The target is a type II toxin-antitoxin system RelE/ParE family toxin from Cupriavidus.

Target sequence: MALRLKLRPAARGDADAAQDWYDDAAPGLGEAFTDELLSVLAFLAEHPSVGSRRYAHLLPDESLRVWSLDRFPFLVFYRVSGAVLDVVRILHERRDIVASLIAH

Starting nanobody, numbered sequentially rather than by an antibody scheme: QLQLVESGGGLVQAGGSLRLSCTASGSVSRMGWFRQGPGKEREFVASISVYRGITYYADSVKGRFTISRDNAKNTLYLQMNSLKSEDTAVYYCAARPAGPGSSPNYHWGKGTRVTVSS

Predicted starting complex, target first:
């Protein structure tokens, strides 16, 4: 049974910024990014335990999981909160992950 | 319609090895293996992304199982070494179709049974 998807404002901003960047880079690339992102989010809502716990220690309850996109070098940071897939951030894999997650 | 055909299951003694295969009939964006043991819920085993080859493994199989893919044959493999009795399960191949308008849902194979005896 799929969890209900919730994008935090920061995560929505992350996704919008990435789409805009790829739209500027080439025609159709932003749409391709968003298509893959939505597919990944649907998958995670259905199978939330697949994500790596590599960064779990950055939240007090150690709930944070991470999952990568395939074509685009982005990571989806999320946690499970009841029946909700709580999407915390969507970050380029080369960013300072710790600094980005703490700054929310 | 995307079809997934698993093979390679069977009976093996603890400490032994098996290699599972799954061939997809169409374009996929990510493939993986899930398993369901007796009286248990289906659980994630491993996945590989098609474009960049990024792999994830459940903690219970890390170091013992290796997921891989032959892009030319559109075939997913799971090399299972150092098998334990707790690895006994029906193993399901799962994949997402690729391309515009593709369903966000996973498609599932019928599964292949792996039995690990003491």
């Amino acid at each position: 049974m799929a969890l209900r998807l919730k994008l935090r404002p920061a995560a929505r901003g992350d996704a919008d910024a990435a789409q805009d960047w790829y739209d500027d880079a080439a025609p159709g690339l932003g749409e391709a990014f968003t298509d893959e992102l939505l597919s990944v989010l649907a998958f995670l809502a259905e199978h939330p335990s697949v994500g790596s716990r590599r960064y779990a220690h950055l939240l007090p309850d150690e709930s944070l999981r991470v999952w990568s996109l395939d074509r685009f070098p982005f990571l989806v940071f999320y946690r499970v909160s009841g029946a909700v897939l709580d999407v915390v951030r969507i970050l380029h894999e080369r960013r300072d992950i710790v600094a980005s997650l703490i700054a929310h | 319609q995307l079809q997934l055909v698993e093979s390679g299951g069977g009976l093996v003694q603890a400490g032994g090895s098996l290699r599972l295969s799954c061939t997809a009939s169409g374009s996929v964006s990510r493939m993986g293996w899930f398993r369901q043991g007796p009286g248990k819920e289906r659980e994630f085993v491993a996945s590989i992304s098609v474009y960049r080859g990024i792999t994830y493994y459940a903690d219970s199989v890390k170091g013992r199982f290796t997921i891989s893919r032959d892009n030319a044959k559109n075939t997913l493999y799971l090399q299972m070494n150092s098998l334990k009795s707790e690895d006994t399960a029906v193993y399901y191949c799962a994949a997402r179709p690729a391309g515009p308008g593709s369903s966000p849902n996973y498609h599932w194979g019928k599964g292949t049974r792996v039995t690990v005896s003491s």

All structures and outcomes here were computed, not measured, with each effect judged by comparing predicted interfaces.

## Variant 1: positions 49 and 51

The variant with p.Ser49Met and p.Tyr51Arg was predicted to lose affinity relative to the starting design. The binder's Ser49 had hydrogen-bonded to target Asp70, while its Tyr51 lay against target Asp70 and Arg71. The variant could not be placed reliably, so its new contacts were unknown. Methionine lacks serine's hydroxyl, and an arginine beside target Arg71 might be repelled, but neither effect was isolated.

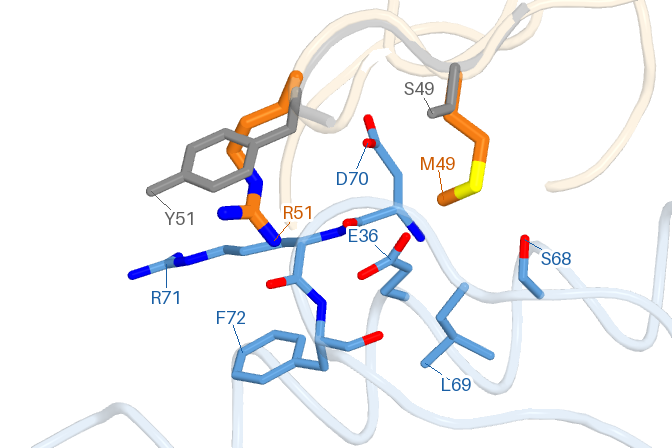
The p.Ser49Met and p.Tyr51Arg edits are overlaid on the earlier pose near target Asp70 and Arg71, with old side chains gray, new ones orange and target residues blue. These views use one predicted model apiece and draw its polar contacts as dashes; the discussion ignores those that don't recur across predictions.

## Variant 2: positions 30 and 52

In our computational screen, p.Arg30Ile with p.Arg52Met was predicted to weaken binding. The binder's Arg30 had rested on target Trp67 and hydrogen-bonded to the Ser68 backbone. Its Arg52 had done much more, bonding to the backbone of target Leu69, Asp70 and Phe72, lying against Asp70 and Pro73, and forming a salt bridge with Glu93. No dependable pose emerged, plausibly because neither hydrophobic side chain can donate hydrogen bonds.

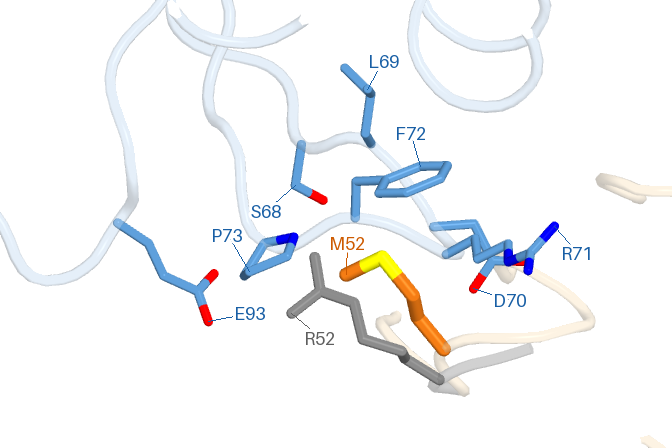
The p.Arg52Met edit is overlaid on the earlier pose beside target Asp70, Phe72, Pro73 and Glu93.

## Variant 3: position 52

Under p.Arg52Tyr, predicted binding was worse, and the complex had no well-defined arrangement. This single edit showed that the binder's Arg52 mattered in itself. A guanidinium group can donate hydrogen bonds to backbone carbonyls while pairing with a carboxylate, and a neutral phenol probably could not serve the target's Leu69 to Pro73 loop and Glu93 in that way.

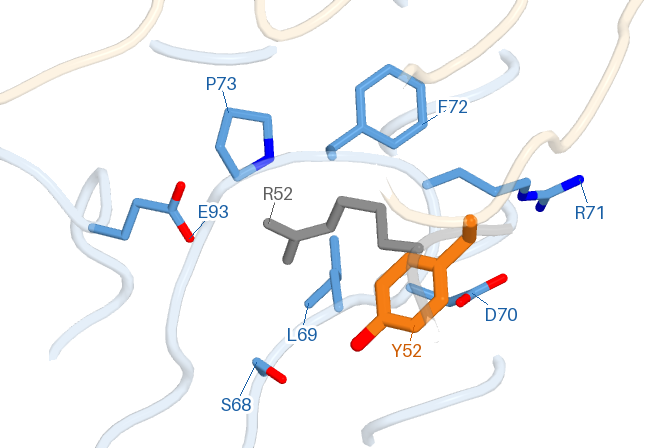
The p.Arg52Tyr edit is shown with target Ser68 through Pro73 and Glu93.

## Variant 4: positions 52 and 105

The variant combining p.Arg52Tyr and p.Asn105Tyr was expected to lose affinity. The binder's Asn105 had only grazed target Glu46, so there was little to give up there. Without a credible pose, I could not say what Tyr105 reached, but it evidently did not make up for the missing arginine.

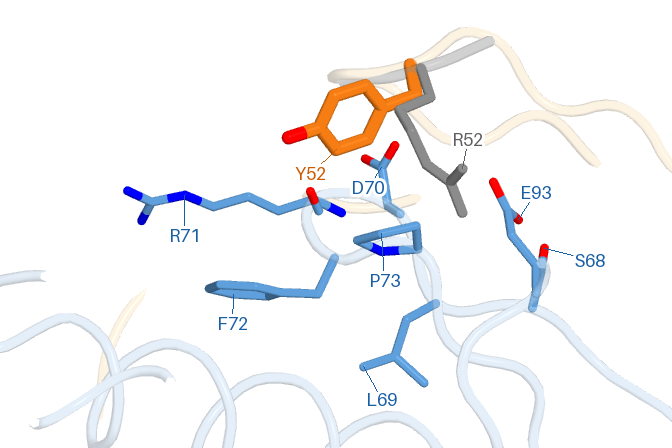
The p.Arg52Tyr edit is superimposed on the earlier pose near target Leu69, Asp70, Phe72 and Glu93.

## Variant 5: positions 51 and 96

The screen predicted that p.Tyr51Ile with p.Arg96Tyr would strengthen binding, and this variant replaced the starting design as the running best. The binder's Ile51 kept the tyrosine's backbone hydrogen bond to target Asp70 and its packing against Asp70 and Arg71. Where binder Arg96 had leaned on Ser39 and Phe43 of a target helix, Tyr96 packed against Phe43 and hydrogen-bonded to its backbone.

Nearby, the binder's Arg52 gained a hydrogen bond to target Ser68 as its Tyr56 lost one. An aromatic partner for target Phe43 is an attractive explanation for the gain, although the isoleucine may also have contributed.

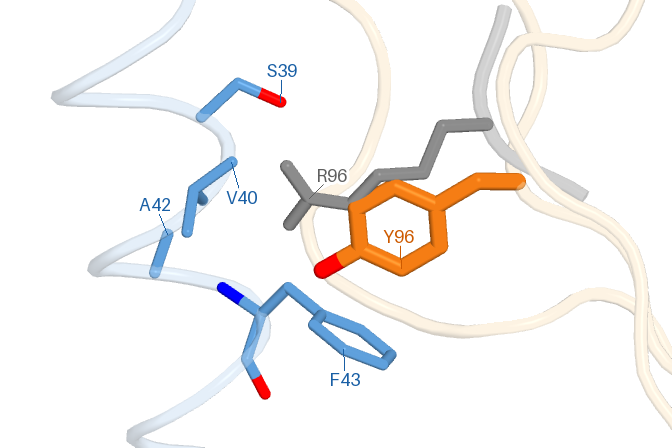
The p.Arg96Tyr edit is shown against target Ser39, Val40, Ala42 and Phe43.

## Variant 6: position 49

With p.Ser49Leu, modelled binding was better, and the edit was carried forward. The binder gave up the serine's hydrogen bond to target Asp70, but Leu49 still touched that residue and also reached Trp67 and Ser68 on the adjoining strand. Covering the tryptophan with a branched hydrocarbon was probably worth more than the polar contact. Elsewhere, binder Arg30 gained a hydrogen bond to target Ser39, and binder Asp59 a salt bridge with target Arg53.

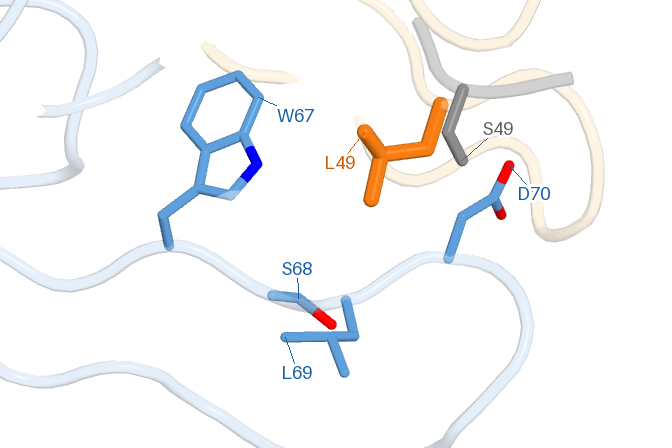
The p.Ser49Leu edit is shown beside target Trp67, Ser68, Leu69 and Asp70.

## Variant 7: positions 96 and 106

The variant carrying p.Tyr96Arg and p.Tyr106Phe was predicted to lose a great deal of affinity. In the running best, both binder tyrosines lay against target Phe43, with Tyr96 no longer hydrogen-bonded to it, and Tyr106 also met target His47. The edits removed a ring at one position and a hydroxyl at the other. No trustworthy pose was available to explain so large a drop or to apportion it.

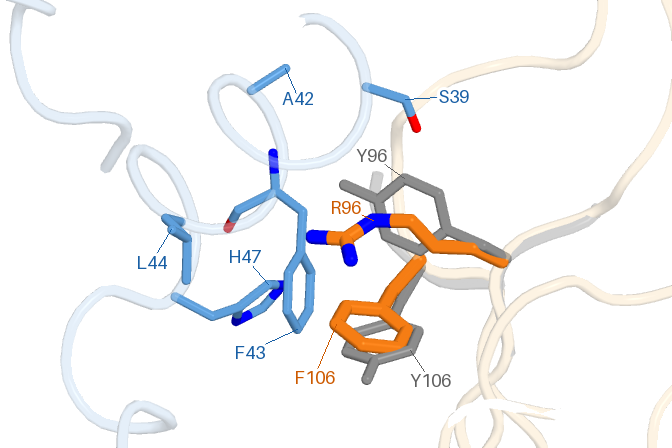
The p.Tyr96Arg and p.Tyr106Phe edits are overlaid on the earlier pose near target Ser39, Phe43 and His47.

## Variant 8: positions 52 and 96

In the calculations, p.Arg52Gly with p.Tyr96Arg weakened binding severely and left the nanobody's placement uncertain. Glycine removed the whole side chain that had tied the target's Asp70 loop to Glu93, and it may have loosened the binder's own loop too. The ring facing target Phe43 went at the same time, so the costs could not be separated.

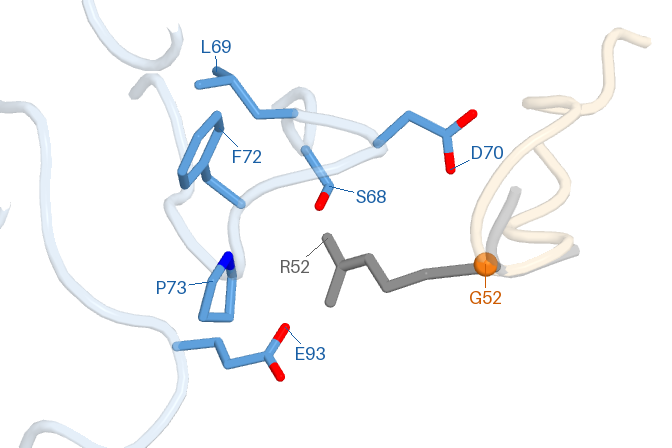
The p.Arg52Gly edit is superimposed on the earlier pose among target Ser68, Asp70, Pro73 and Glu93.

## Variant 9: positions 52 and 56

Under p.Arg52Gln and p.Tyr56Phe, predicted binding was far worse, with no convincing complex. The binder's Tyr56 had sat against target Ser52 and Trp67 and hydrogen-bonded to the Ser68 backbone, which a phenylalanine side chain cannot do. Glutamine at binder position 52 can still donate hydrogen bonds, but it is shorter than arginine and offers target Glu93 no charge. Either loss could have mattered.

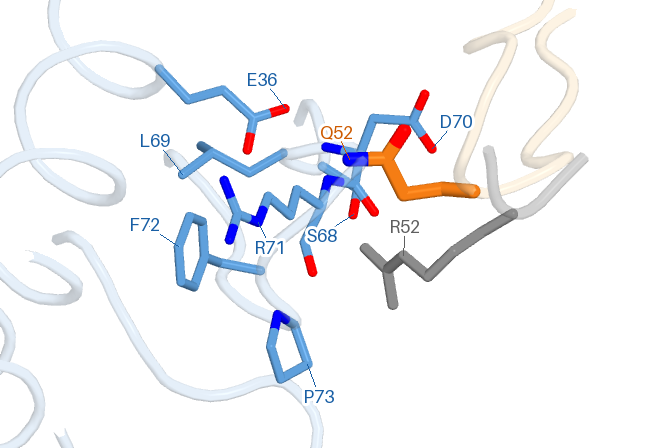
The p.Arg52Gln edit is overlaid on the earlier pose near target Glu36 and Ser68 through Pro73.

## Variant 10: positions 49 and 52

The p.Leu49Tyr and p.Arg52His variant was expected to bind far more weakly. It put a bulky ring where the binder's leucine had fitted against target Trp67, Ser68 and Asp70, and a short, largely neutral one in place of the arginine. Histidine seemed unlikely to keep the salt bridge to target Glu93, though the geometry was too uncertain to check.

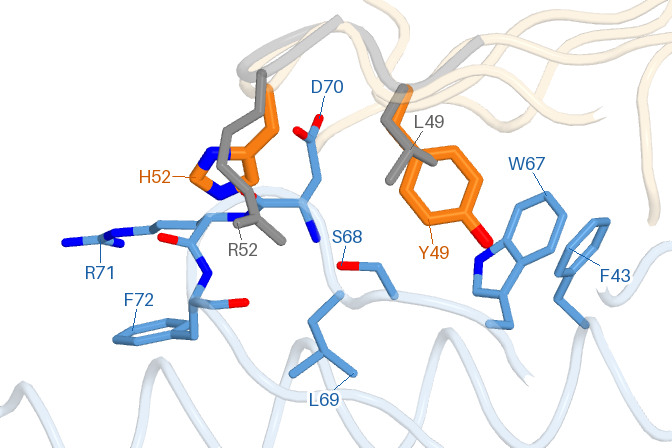
The p.Leu49Tyr and p.Arg52His edits are overlaid on the earlier pose beside target Phe43 and Trp67 through Phe72.

## Variant 11: positions 47 and 52

In our screen, p.Ser47Lys with p.Arg52Lys was predicted to weaken binding greatly, again without a reliable pose. Lysine preserved the charge at binder position 52, but not the planar array of donors that had engaged the target backbone. The binder's Ser47 had only brushed target Trp67, and a lysine there may have paid for burying a charge. Charge alone at position 52 looked insufficient, although the second edit clouded that reading.

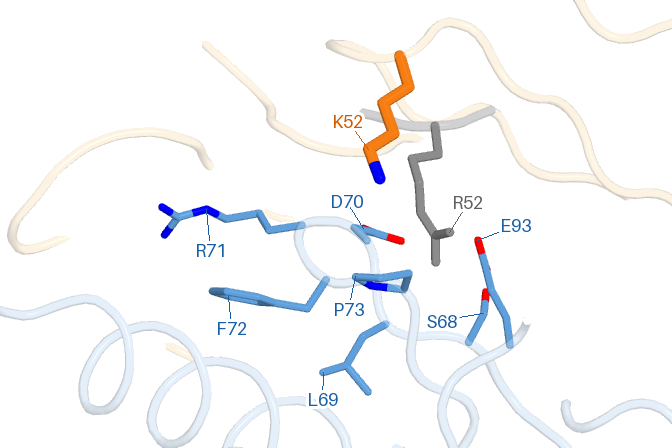
The p.Arg52Lys edit is shown with target Leu69, Asp70, Phe72 and Glu93.

## Variant 12: position 49

Under p.Leu49Tyr alone, computed binding was far worse. The binder's Tyr49 hydrogen-bonded to target Trp67 and the Ser68 backbone and lay along Ser68, Leu69 and Asp70, but the leucine's packing against Trp67 was gone. Binder Asp59 lost its salt bridge to target Arg53, and a hydrogen bond to target Ser68 passed from binder Arg52 back to Tyr56.

I suspect the ring was too large for the space and shifted its neighbours. Whatever the cause, its new hydrogen bonds did not compensate.

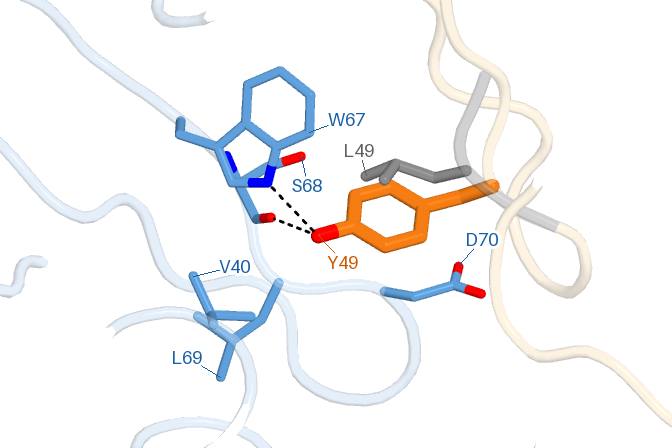
The p.Leu49Tyr edit is shown near target Val40 and Trp67 through Asp70.

## Variant 13: positions 47 and 106

The variant with p.Ser47Leu and p.Tyr106Phe was predicted to gain affinity and became the running best. Whereas the binder's Ser47 had scarcely reached target Trp67, Leu47 nestled against Phe43, Val50 and Trp67, a hydrophobic patch well suited to it. Binder Phe106 kept the tyrosine's contacts with target Phe43 and His47. The new packing made leucine the likelier source of the gain, but neither edit was tried alone.

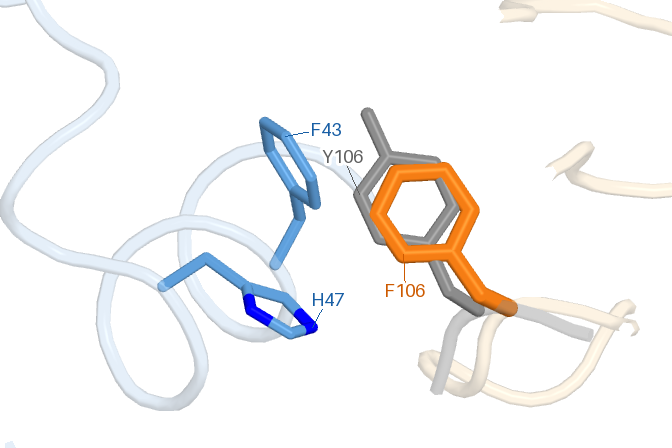
The p.Tyr106Phe edit is shown against target Phe43 and His47.

## Variant 14: positions 49 and 96

The screen predicted much weaker binding for p.Leu49Ser with p.Tyr96Arg, and no pose could be trusted. Restoring these starting residues removed a leucine from beside target Trp67 and a ring from beside target Phe43. The result fitted the earlier preference for leucine over serine at binder position 49, without establishing the arginine's share.

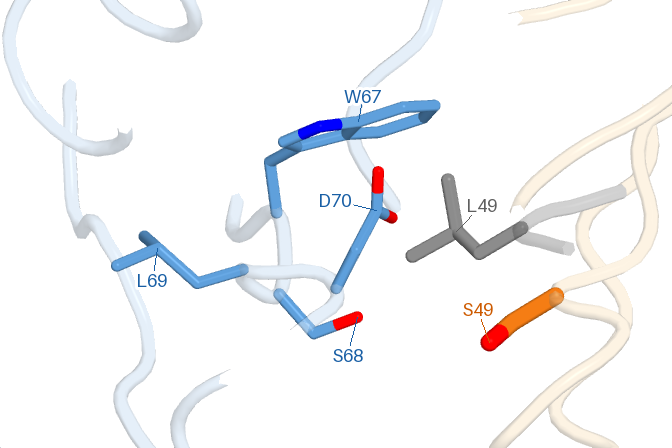
The p.Leu49Ser edit is superimposed on the earlier pose beside target Trp67 through Asp70.

## Variant 15: positions 96 and 105

Under p.Tyr96Arg and p.Asn105Ser, predicted binding was essentially unaffected, and the running best was kept. Binder position 96 traded packing against target Phe43 for a hydrogen bond to Ser39. The binder's Ser105 bonded to target Glu46, where the asparagine had made no lasting contact, and its Trp108 came against target His47. These gains may have offset the lost ring, or the ring may have mattered little in this background.

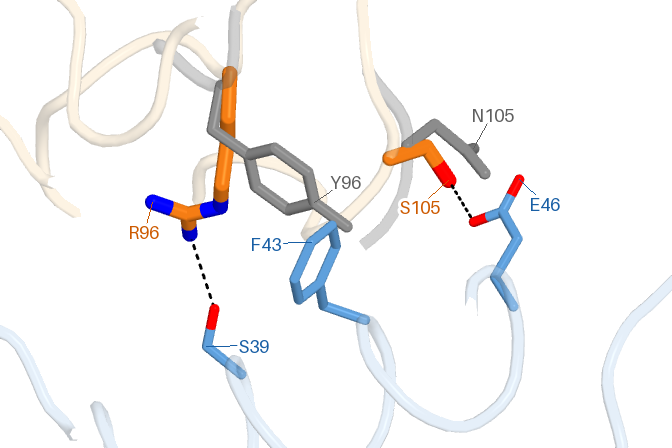
The p.Tyr96Arg and p.Asn105Ser edits are shown with target Ser39, Phe43 and Glu46.

## Variant 16: positions 51 and 106

The p.Ile51Tyr and p.Phe106Arg variant was predicted to suffer a large loss of affinity. The binder's Tyr51 made the same contacts with target Asp70 and Arg71 as the isoleucine had. Its Arg106 formed a salt bridge with target Glu46 and a hydrogen bond to His47, but gave up the packing against Phe43 and His47. Binder Leu47 also came away from target Val50. The lost nonpolar contact seemed the likelier cause, although position 51 could not be excluded.

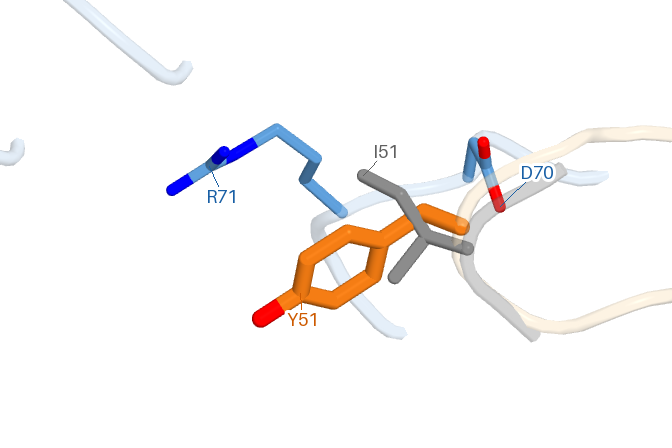
The p.Ile51Tyr edit is shown beside target Asp70 and Arg71.

## The design and its interface

The best design overall was variant 13, carrying p.Ser47Leu, p.Ser49Leu, p.Tyr51Ile, p.Arg96Tyr and p.Tyr106Phe. It was predicted to bind far better than the starting nanobody, with moderate confidence in the modelled interface.

Final sequence: QLQLVESGGGLVQAGGSLRLSCTASGSVSRMGWFRQGPGKEREFVALILVIRGITYYADSVKGRFTISRDNAKNTLYLQMNSLKSEDTAVYYCAAYPAGPGSSPNFHWGKGTRVTVSS

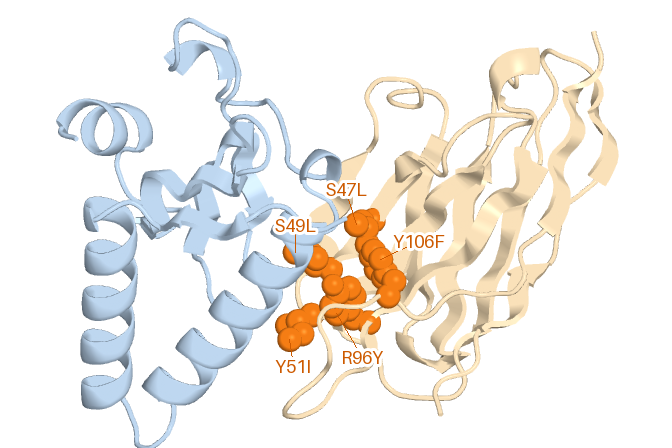
The whole final complex is shown with the target pale blue, the binder pale orange and the side chains that differ from the start as orange spheres.

Most consistently, the predictions favored arginine at binder position 52, engaging the backbone of the target's Asp70 loop and pairing with Glu93. Every variant that replaced it fared worse, though only tyrosine was tried alone. Binder positions 50 to 52 also held target Asp70 through their backbone, with either isoleucine or tyrosine at 51. The binder's Tyr56 added packing against target Trp67 and a bond to the Ser68 backbone.

Across target Phe43, His47, Val50 and Trp67, the predictions favored hydrophobic cover from the binder: leucine at 49 and, on the evidence of paired edits, leucine at 47 and an aromatic ring at 106. Tyrosine suited position 96, although arginine was tolerated there alongside Ser105. The changes to avoid were replacing Arg52, putting tyrosine at 49 and, probably, trading the ring at 106 for a charge, even where new polar contacts formed.